The binder covers a largely helical surface, bordered by strands and loops, on a putative ribonuclease H-like domain-containing protein from Rosa chinensis. It is a helical minibinder of 67 residues. All structures and effects on binding described here come from computation, and none has been measured.

Target sequence: MGKIGAGGVIRSHDGSWVAGFYANLGSGSVLQSEAWGLLLGLKLAYDNQCSHLYVESDSETLINMVKNGVDEVHPLKTILNCCSFLQQKFLSFDIRHTYREVNVVADILSKDGLQAEAGVHVMLHPPPQVINSLLDDLCEFPRVRIVNSEV

Starting binder: QSIFEAVFDEAFKKFVAELKETGPDNISELLEKFLDDVSDKLDSDDDEFFFELFEYLEKIEEAIQKQ

Folding the sequences together gives this model.
Amino acid sequence: MGKIGAGGVIRSHDGSWVAGFYANLGSGSVLQSEAWGLLLGLKLAYDNQCSHLYVESDSETLINMVKNGVDEVHPLKTILNCCSFLQQKFLSFDIRHTYREVNVVADILSKDGLQAEAGVHVMLHPPPQVINSLLDDLCEFPRVRIVNSEV
Amino acid sequence: QSIFEAVFDEAFKKFVAELKETGPDNISELLEKFLDDVSDKLDSDDDEFFFELFEYLEKIEEAIQKQ
């Protein structure tokens, strides 16, 4: 069991910052950090009066558990039930997979969680460490990918 | 005090006691114990469950920061 952190960001439809968080969750599994990250993100969205929510996660396993449920003996059943109930509080809800490279802000925040004091840290304004990544996401800079094949 | 609040308050006192004893290195385990304890005693499909859960998550955060 290694150290786990979670991070998330809520942006309005135009890309503006609504709120973000990072959390030091102590020791645990990656899947635990993903489930807690979702619950904390949904709670933050609910607290900020979001009505229509599109959730993006780089965890296909988490997304499958949210969409399909888990059996009654699954160790994360209670957290996932809370997520499922909370998602019903939004006027519309969707969850989809995204790759980590488009979740750069959330990835930075999750790493900040590993270095923070224990618990959840909520931010109503974007912290300095994510400012450049927010601008990159909004501008959708073209990427040039050069692939070399070597033996 | 509602039955939901009473159950959550008891579980919260256990959380605080264990947090003081072990420190924050096991916080995910302590959180899961807290959540399992209340969900075993209450109907987690009830709106009052989630109202109390959100109130007590804030109390939990305050307790962690006092560590």

Each mutant is made from, and compared with, the baseline, meaning the best design so far. Residues belong to the binder unless marked as the target's.

## Mutant 1: Asp45Asn

Asp45 lies in a loop, without lasting target contact. What does Asp45Asn do?

Prediction: Binding is essentially unchanged. Asn45 finds no steady partner either, which probably makes the charge here unimportant.

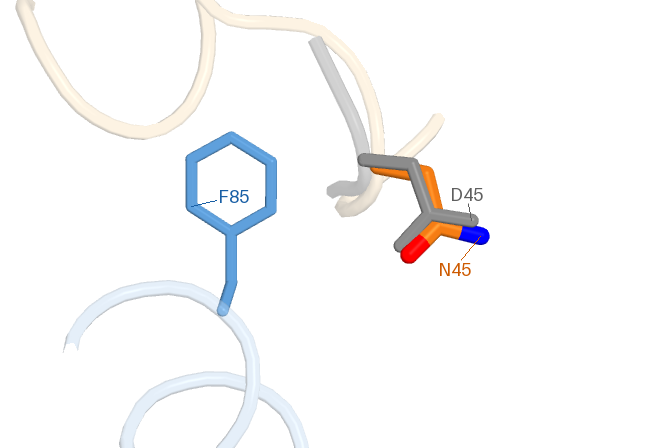
Asp45Asn near target Phe85, with the old side chain gray, the new one orange and the target blue. Throughout, dashed lines are the polar contacts of just the one model drawn; only those that persist from model to model count as bonds in the text.

## Mutant 2: Ser44Thr

Ser44, in the same loop, also lacks a steady partner. Does Ser44Thr matter?

Prediction: The mutant binds about as well as the baseline. Thr44 only grazes target Phe85, apparently too lightly to count.

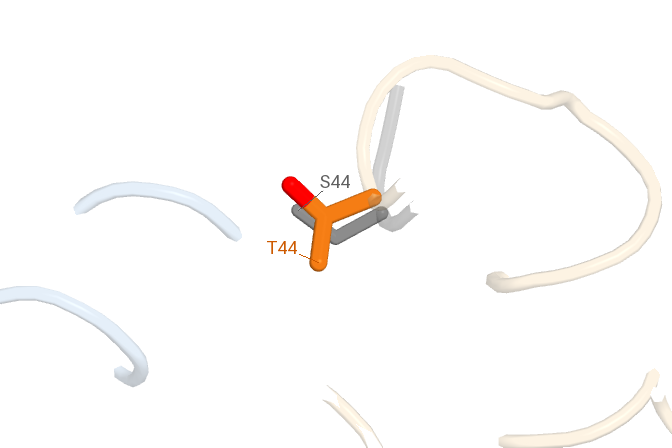
Ser44Thr, with no target residue near enough to draw.

## Mutant 3: Phe50Asp

Phe50, in helix 3, rests against target Cys82 and Phe85. What follows from Phe50Asp?

Prediction: A large predicted loss. Asp50 keeps only the contact with target Phe85, and a small, charged group likely covers this nonpolar patch poorly.

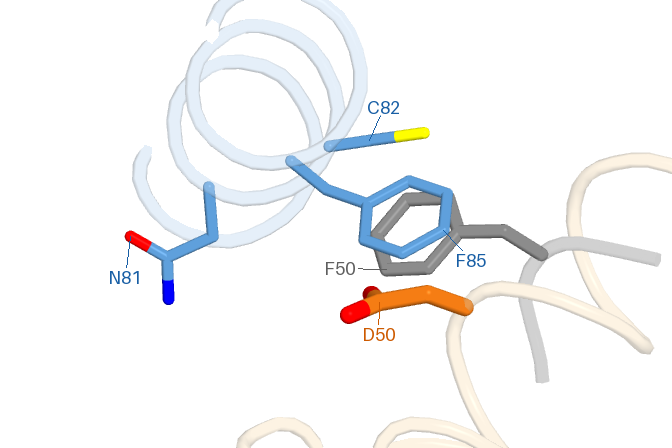
Phe50Asp with target Asn81, Cys82 and Phe85.

## Mutant 4: Leu35Lys

Leu35, in helix 2, nestles among target Trp36, Thr78 and Ile79. How does Leu35Lys fare?

Prediction: The mutant is far less likely to bind, by the model. It cannot be placed reliably on the target, plausibly because burying a charge here is costly.

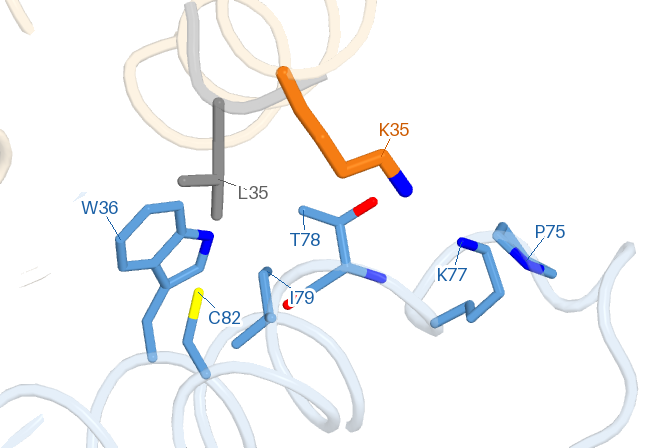
Leu35Lys overlaid on the baseline's pose, with target Trp36, Thr78 and Ile79.

## Mutant 5: Ile27Ala

Ile27, in helix 2, touches target Ala118. What happens with Ile27Ala?

Prediction: Binding is predicted to be much weaker. Ala27 merely brushes target Leu25, suggesting that a methyl group cannot fill the space.

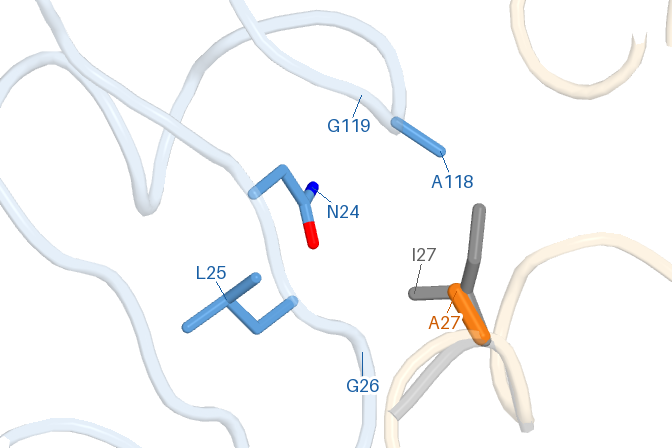
Ile27Ala with target Leu25 and Ala118.

## Mutant 6: Asp47Arg

Asp47, in helix 3, lies against target Phe85. What does Asp47Arg bring?

Prediction: The substitution brings a predicted loss. Arg47 still meets target Phe85 but puts positive charge near target Lys89, a likely repulsion. Glu58 also loses its salt bridge to target Lys43.

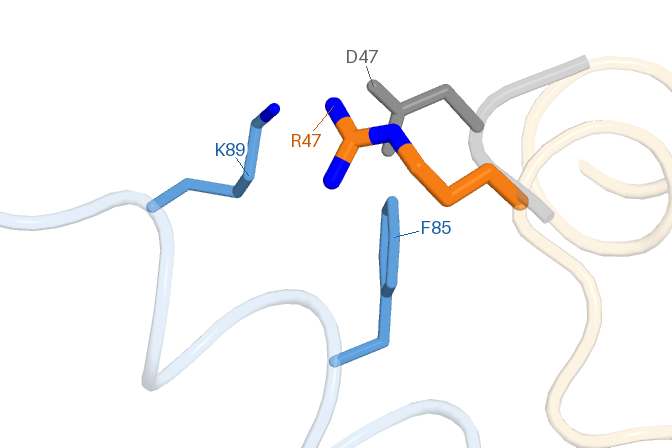
Asp47Arg with target Phe85 and Lys89.

## Mutant 7: Glu32Ile

Glu32, in helix 2, hydrogen-bonds to target Gln32 and Trp36. What is the effect of Glu32Ile?

Prediction: The mutant is predicted to bind much more tightly and replaces the starting design as baseline. Ile32 packs against target Gln32, while Ser28 trades a bond to the backbone of target Ser27 for bonds to target Gln32 and Trp36. Phe51 also reaches target Phe85. The interface seems to gain packing while keeping its polar groups paired.

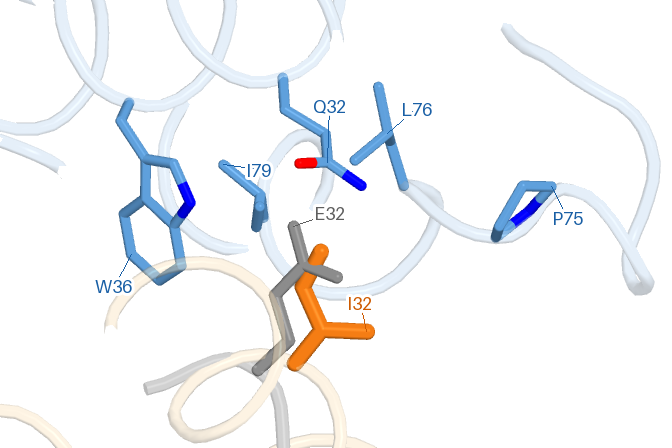
Glu32Ile with target Gln32, Trp36 and Ile79.

## Mutant 8: Glu29Gln and Asp47Ala

Glu29, in helix 2, skims target Gln32. Asp47 touches target Phe85 and now forms a salt bridge with target Lys89. What do Glu29Gln and Asp47Ala do together?

Prediction: Little changes. Gln29 lightly touches target Met1, Ser27, Gly28 and Gln32, and Ala47 stays against target Phe85. The salt bridge appears dispensable.

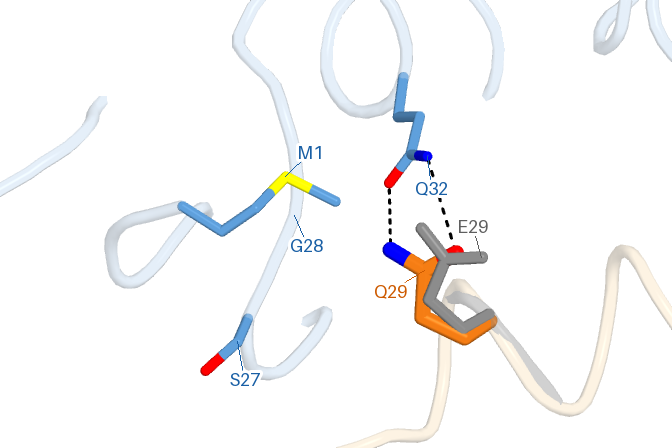
Glu29Gln with target Met1, Ser27, Gly28 and Gln32.

## Mutant 9: Ile27Phe

Ile27 still sits against target Ala118. How does Ile27Phe compare?

Prediction: By the model, binding becomes far less likely. No reliable bound arrangement emerges, perhaps because the ring is too bulky for this site.

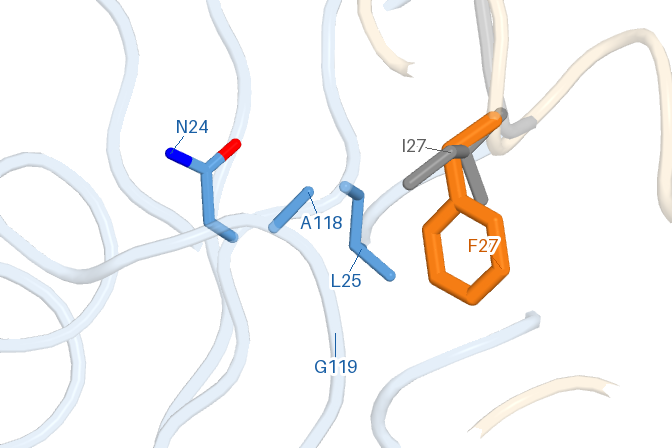
Ile27Phe with target Leu25 and Ala118.

## Mutant 10: Leu35Lys and Phe54Tyr

Leu35 contacts target Trp36, Thr78 and Ile79, while Phe54, in helix 3, contacts target Lys43, Phe85 and Leu86. What comes of Leu35Lys with Phe54Tyr?

Prediction: The predicted loss is large, and the binder's placement is uncertain. Leu35Lys does this alone, so the tyrosine cannot be judged.

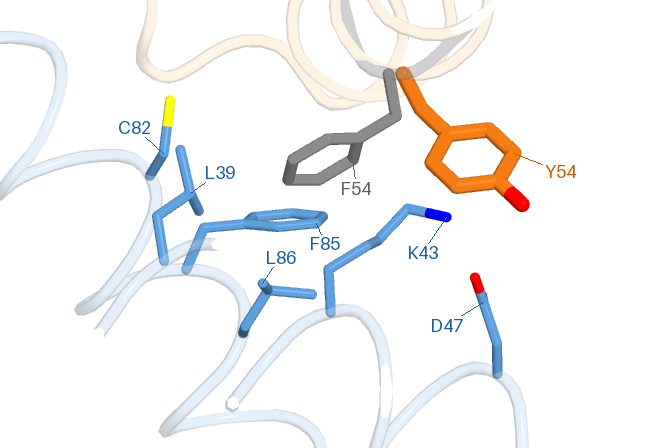
Phe54Tyr overlaid on the baseline's pose, with target Lys43, Phe85 and Leu86.

## Mutant 11: Glu61Asn

Glu61, in helix 3, lies on target Gly119 and Val120, hydrogen-bonding to the latter's backbone. What does Glu61Asn do?

Prediction: A predicted gain makes this the baseline. Asn61 retains both the bond and the packing with target Val120, so a shorter polar side chain may fit this strand more comfortably. The gain comes despite Glu58 approaching the like-charged target Asp47.

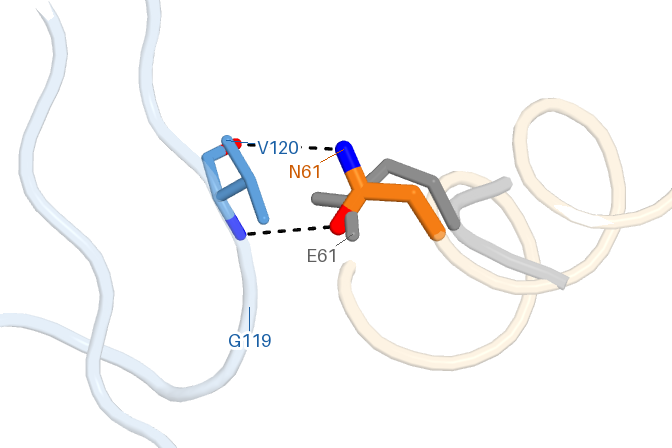
Glu61Asn with target Gly119 and Val120.

## Mutant 12: Phe50His and Asn61Asp

Phe50 covers target Asn81, Cys82 and Phe85, and Asn61 bonds to target Val120. How do Phe50His and Asn61Asp fare together?

Prediction: The mutant roughly matches the baseline. Both new residues preserve the old contacts, suggesting that similar shapes suffice. Elsewhere, Ser28 loses its bonds to target Gln32 and Trp36, while Phe49 meets target Thr78 and Leu57 meets target Trp36, so opposing effects may cancel.

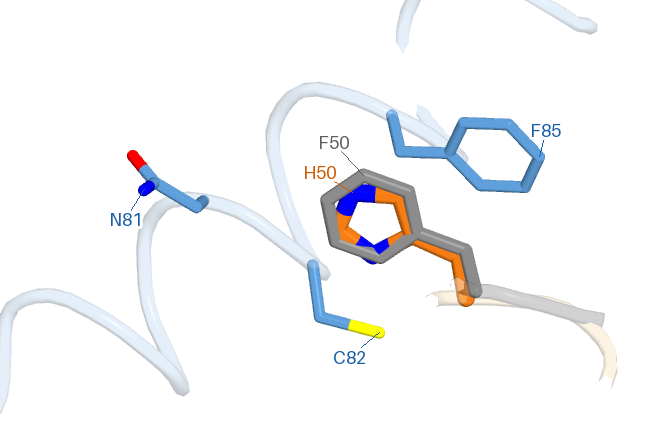
Phe50His with target Asn81, Cys82 and Phe85.

## Mutant 13: Gln65Lys

Gln65, late in helix 3, also hydrogen-bonds to the backbone of target Val120. What follows from Gln65Lys?

Prediction: Modelled binding holds steady. Lys65 gives up the bond and only skims target Ala118, Val120 and His121, implying that the bond contributes little.

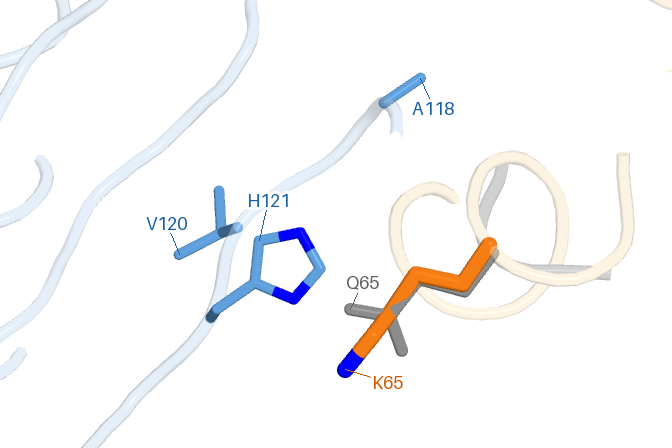
Gln65Lys with target Ala118, Val120 and His121.

## Mutant 14: Leu57Ile and Gln65Trp

In helix 3, Leu57 grazes target Leu39 and Gln65 bonds to target Val120. What happens with Leu57Ile and Gln65Trp?

Prediction: This mutant is predicted to bind much more weakly. Ile57 meets target Lys43 and Trp65 meets target His121, but Asp47 and Phe51 leave target Phe85, and Phe50 leaves target Asn81. The helix may shift, though neither substitution can be singled out.

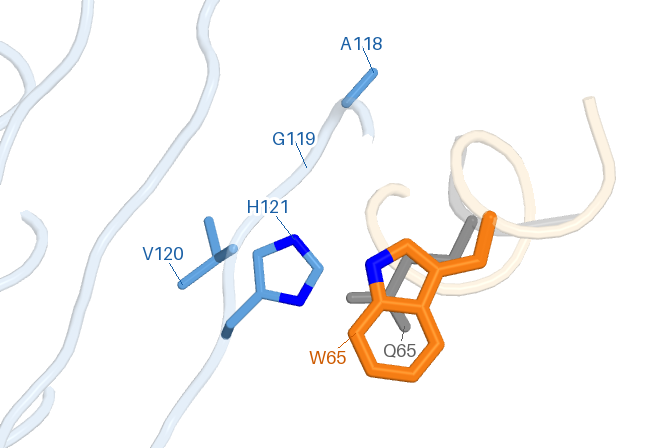
Gln65Trp with target Val120 and His121.

## Mutant 15: Pro24Asn

Pro24 touches target Ala118 from a loop. Does Pro24Asn matter?

Prediction: There is no clear gain or loss. Asn24 makes the same contact, which apparently does not require proline's ring.

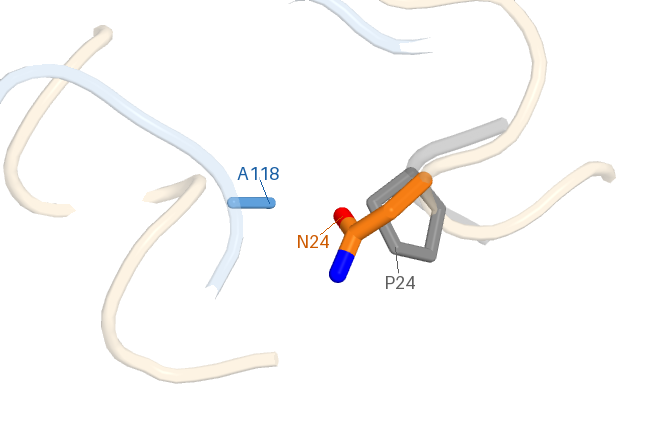
Pro24Asn with target Ala118.

## Mutant 16: Asn61Ile

Asn61 both touches target Val120 and bonds to its backbone. What is the effect of Asn61Ile?

Prediction: Much weaker binding is expected. Ile61 keeps the packing, but its side chain cannot hydrogen-bond, probably leaving the target backbone without a partner. Glu29, Phe51 and Phe54 also lose contacts.

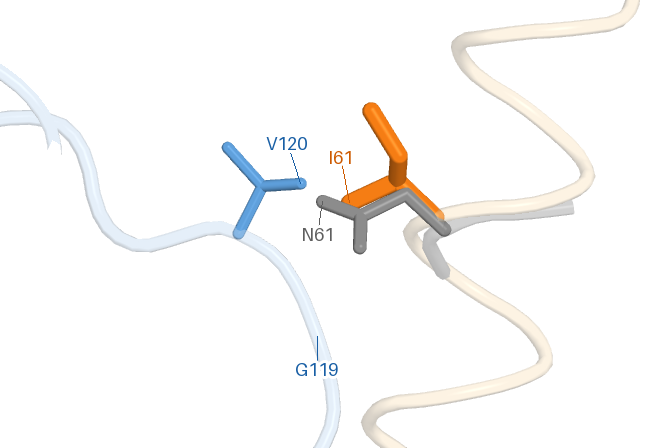
Asn61Ile with target Gly119 and Val120.

## Mutant 17: Ser28Tyr and Asp47Tyr

Ser28, in helix 2, bonds to target Gln32 and Trp36 and pairs backbones with target Leu25. Asp47 meets target Phe85 and Lys89. What do Ser28Tyr and Asp47Tyr bring?

Prediction: Together they cause a large predicted loss. Tyr28 leans on target Gln32 and Trp36 and bonds to the former's backbone, but serine's bonds disappear. Tyr47 keeps only target Phe85. Crowding at position 28 is a plausible cause, though it is not tested alone.

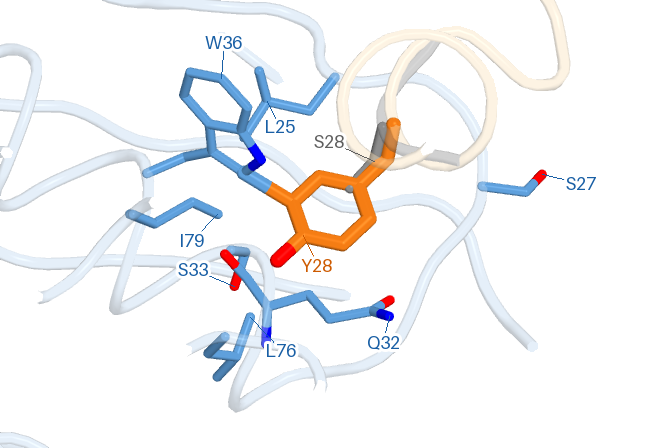
Ser28Tyr with target Leu25, Gln32 and Trp36.

## Mutant 18: Asp47Ser

Asp47 rests on target Phe85 and pairs with target Lys89. How does Asp47Ser compare?

Prediction: Expected binding stays about level. Ser47 keeps the packing without the salt bridge, again suggesting that this charge pair adds little.

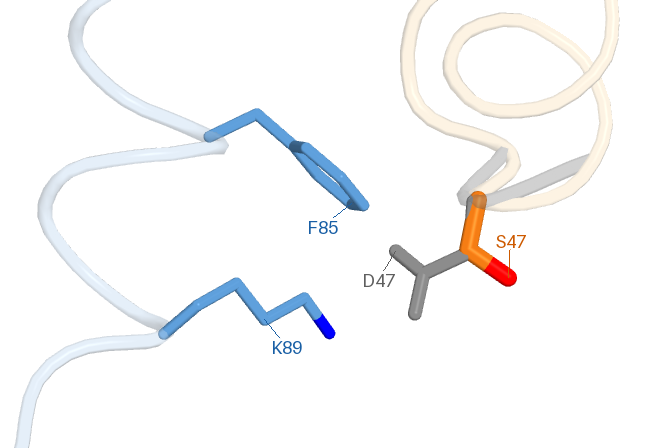
Asp47Ser with target Phe85 and Lys89.

## Mutant 19: Leu31Lys and Lys66Ala

Leu31, in helix 2, lies against target Trp36, while Lys66, in helix 3, has no steady target partner. What comes of Leu31Lys with Lys66Ala?

Prediction: The mutant is predicted to bind more tightly, and both substitutions are kept. Lys31 stays on target Trp36, perhaps laying its long side chain along the ring, and Ala66 remains free of the target. Ile32 gains packing with target Trp36 and Ile79. That may explain the gain, but neither substitution can be credited alone.

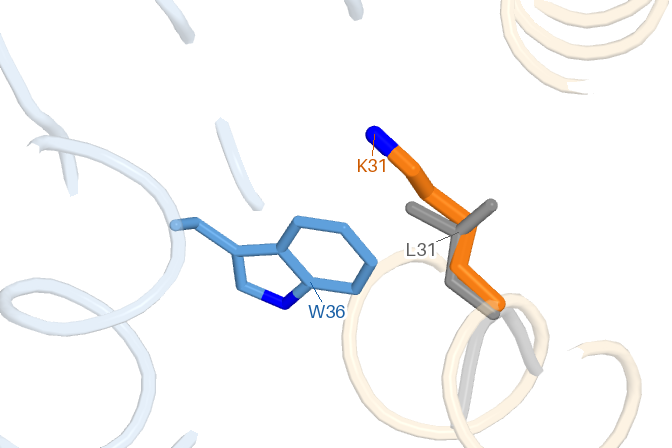
Leu31Lys with target Trp36.

## The resulting binder

The best design carries Glu32Ile, Glu61Asn, Leu31Lys and Lys66Ala. It is predicted to bind far more tightly than the starting binder, with a confidently modelled interface.

Final binder: QSIFEAVFDEAFKKFVAELKETGPDNISELKIKFLDDVSDKLDSDDDEFFFELFEYLEKINEAIQAQ

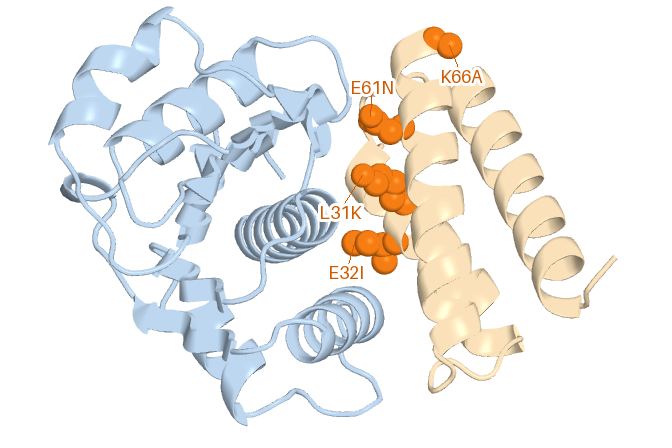
The final complex, with the target pale blue, the binder pale orange and the substituted side chains as orange spheres.

The predictions favor a nonpolar core: Ile32 and Leu35 against target Trp36 and Ile79, and rings at positions 50, 51 and 54 around target Phe85, although the last two are not tested individually. Position 27 suits a medium-sized hydrophobic residue. Beside this core, they favor compact hydrogen-bonding side chains, with Ser28 facing target Gln32 and Trp36, and Asn61 facing the backbone of target Val120. Positions 24, 44 and 45 tolerate the changes tried.

The same predictions argue against lysine at 35, aspartate at 50, glutamate at 32, alanine or phenylalanine at 27, isoleucine at 61, and arginine at 47 beside target Lys89. Bulky aromatics at 28 and 65 also warrant caution, though that evidence comes only from paired substitutions.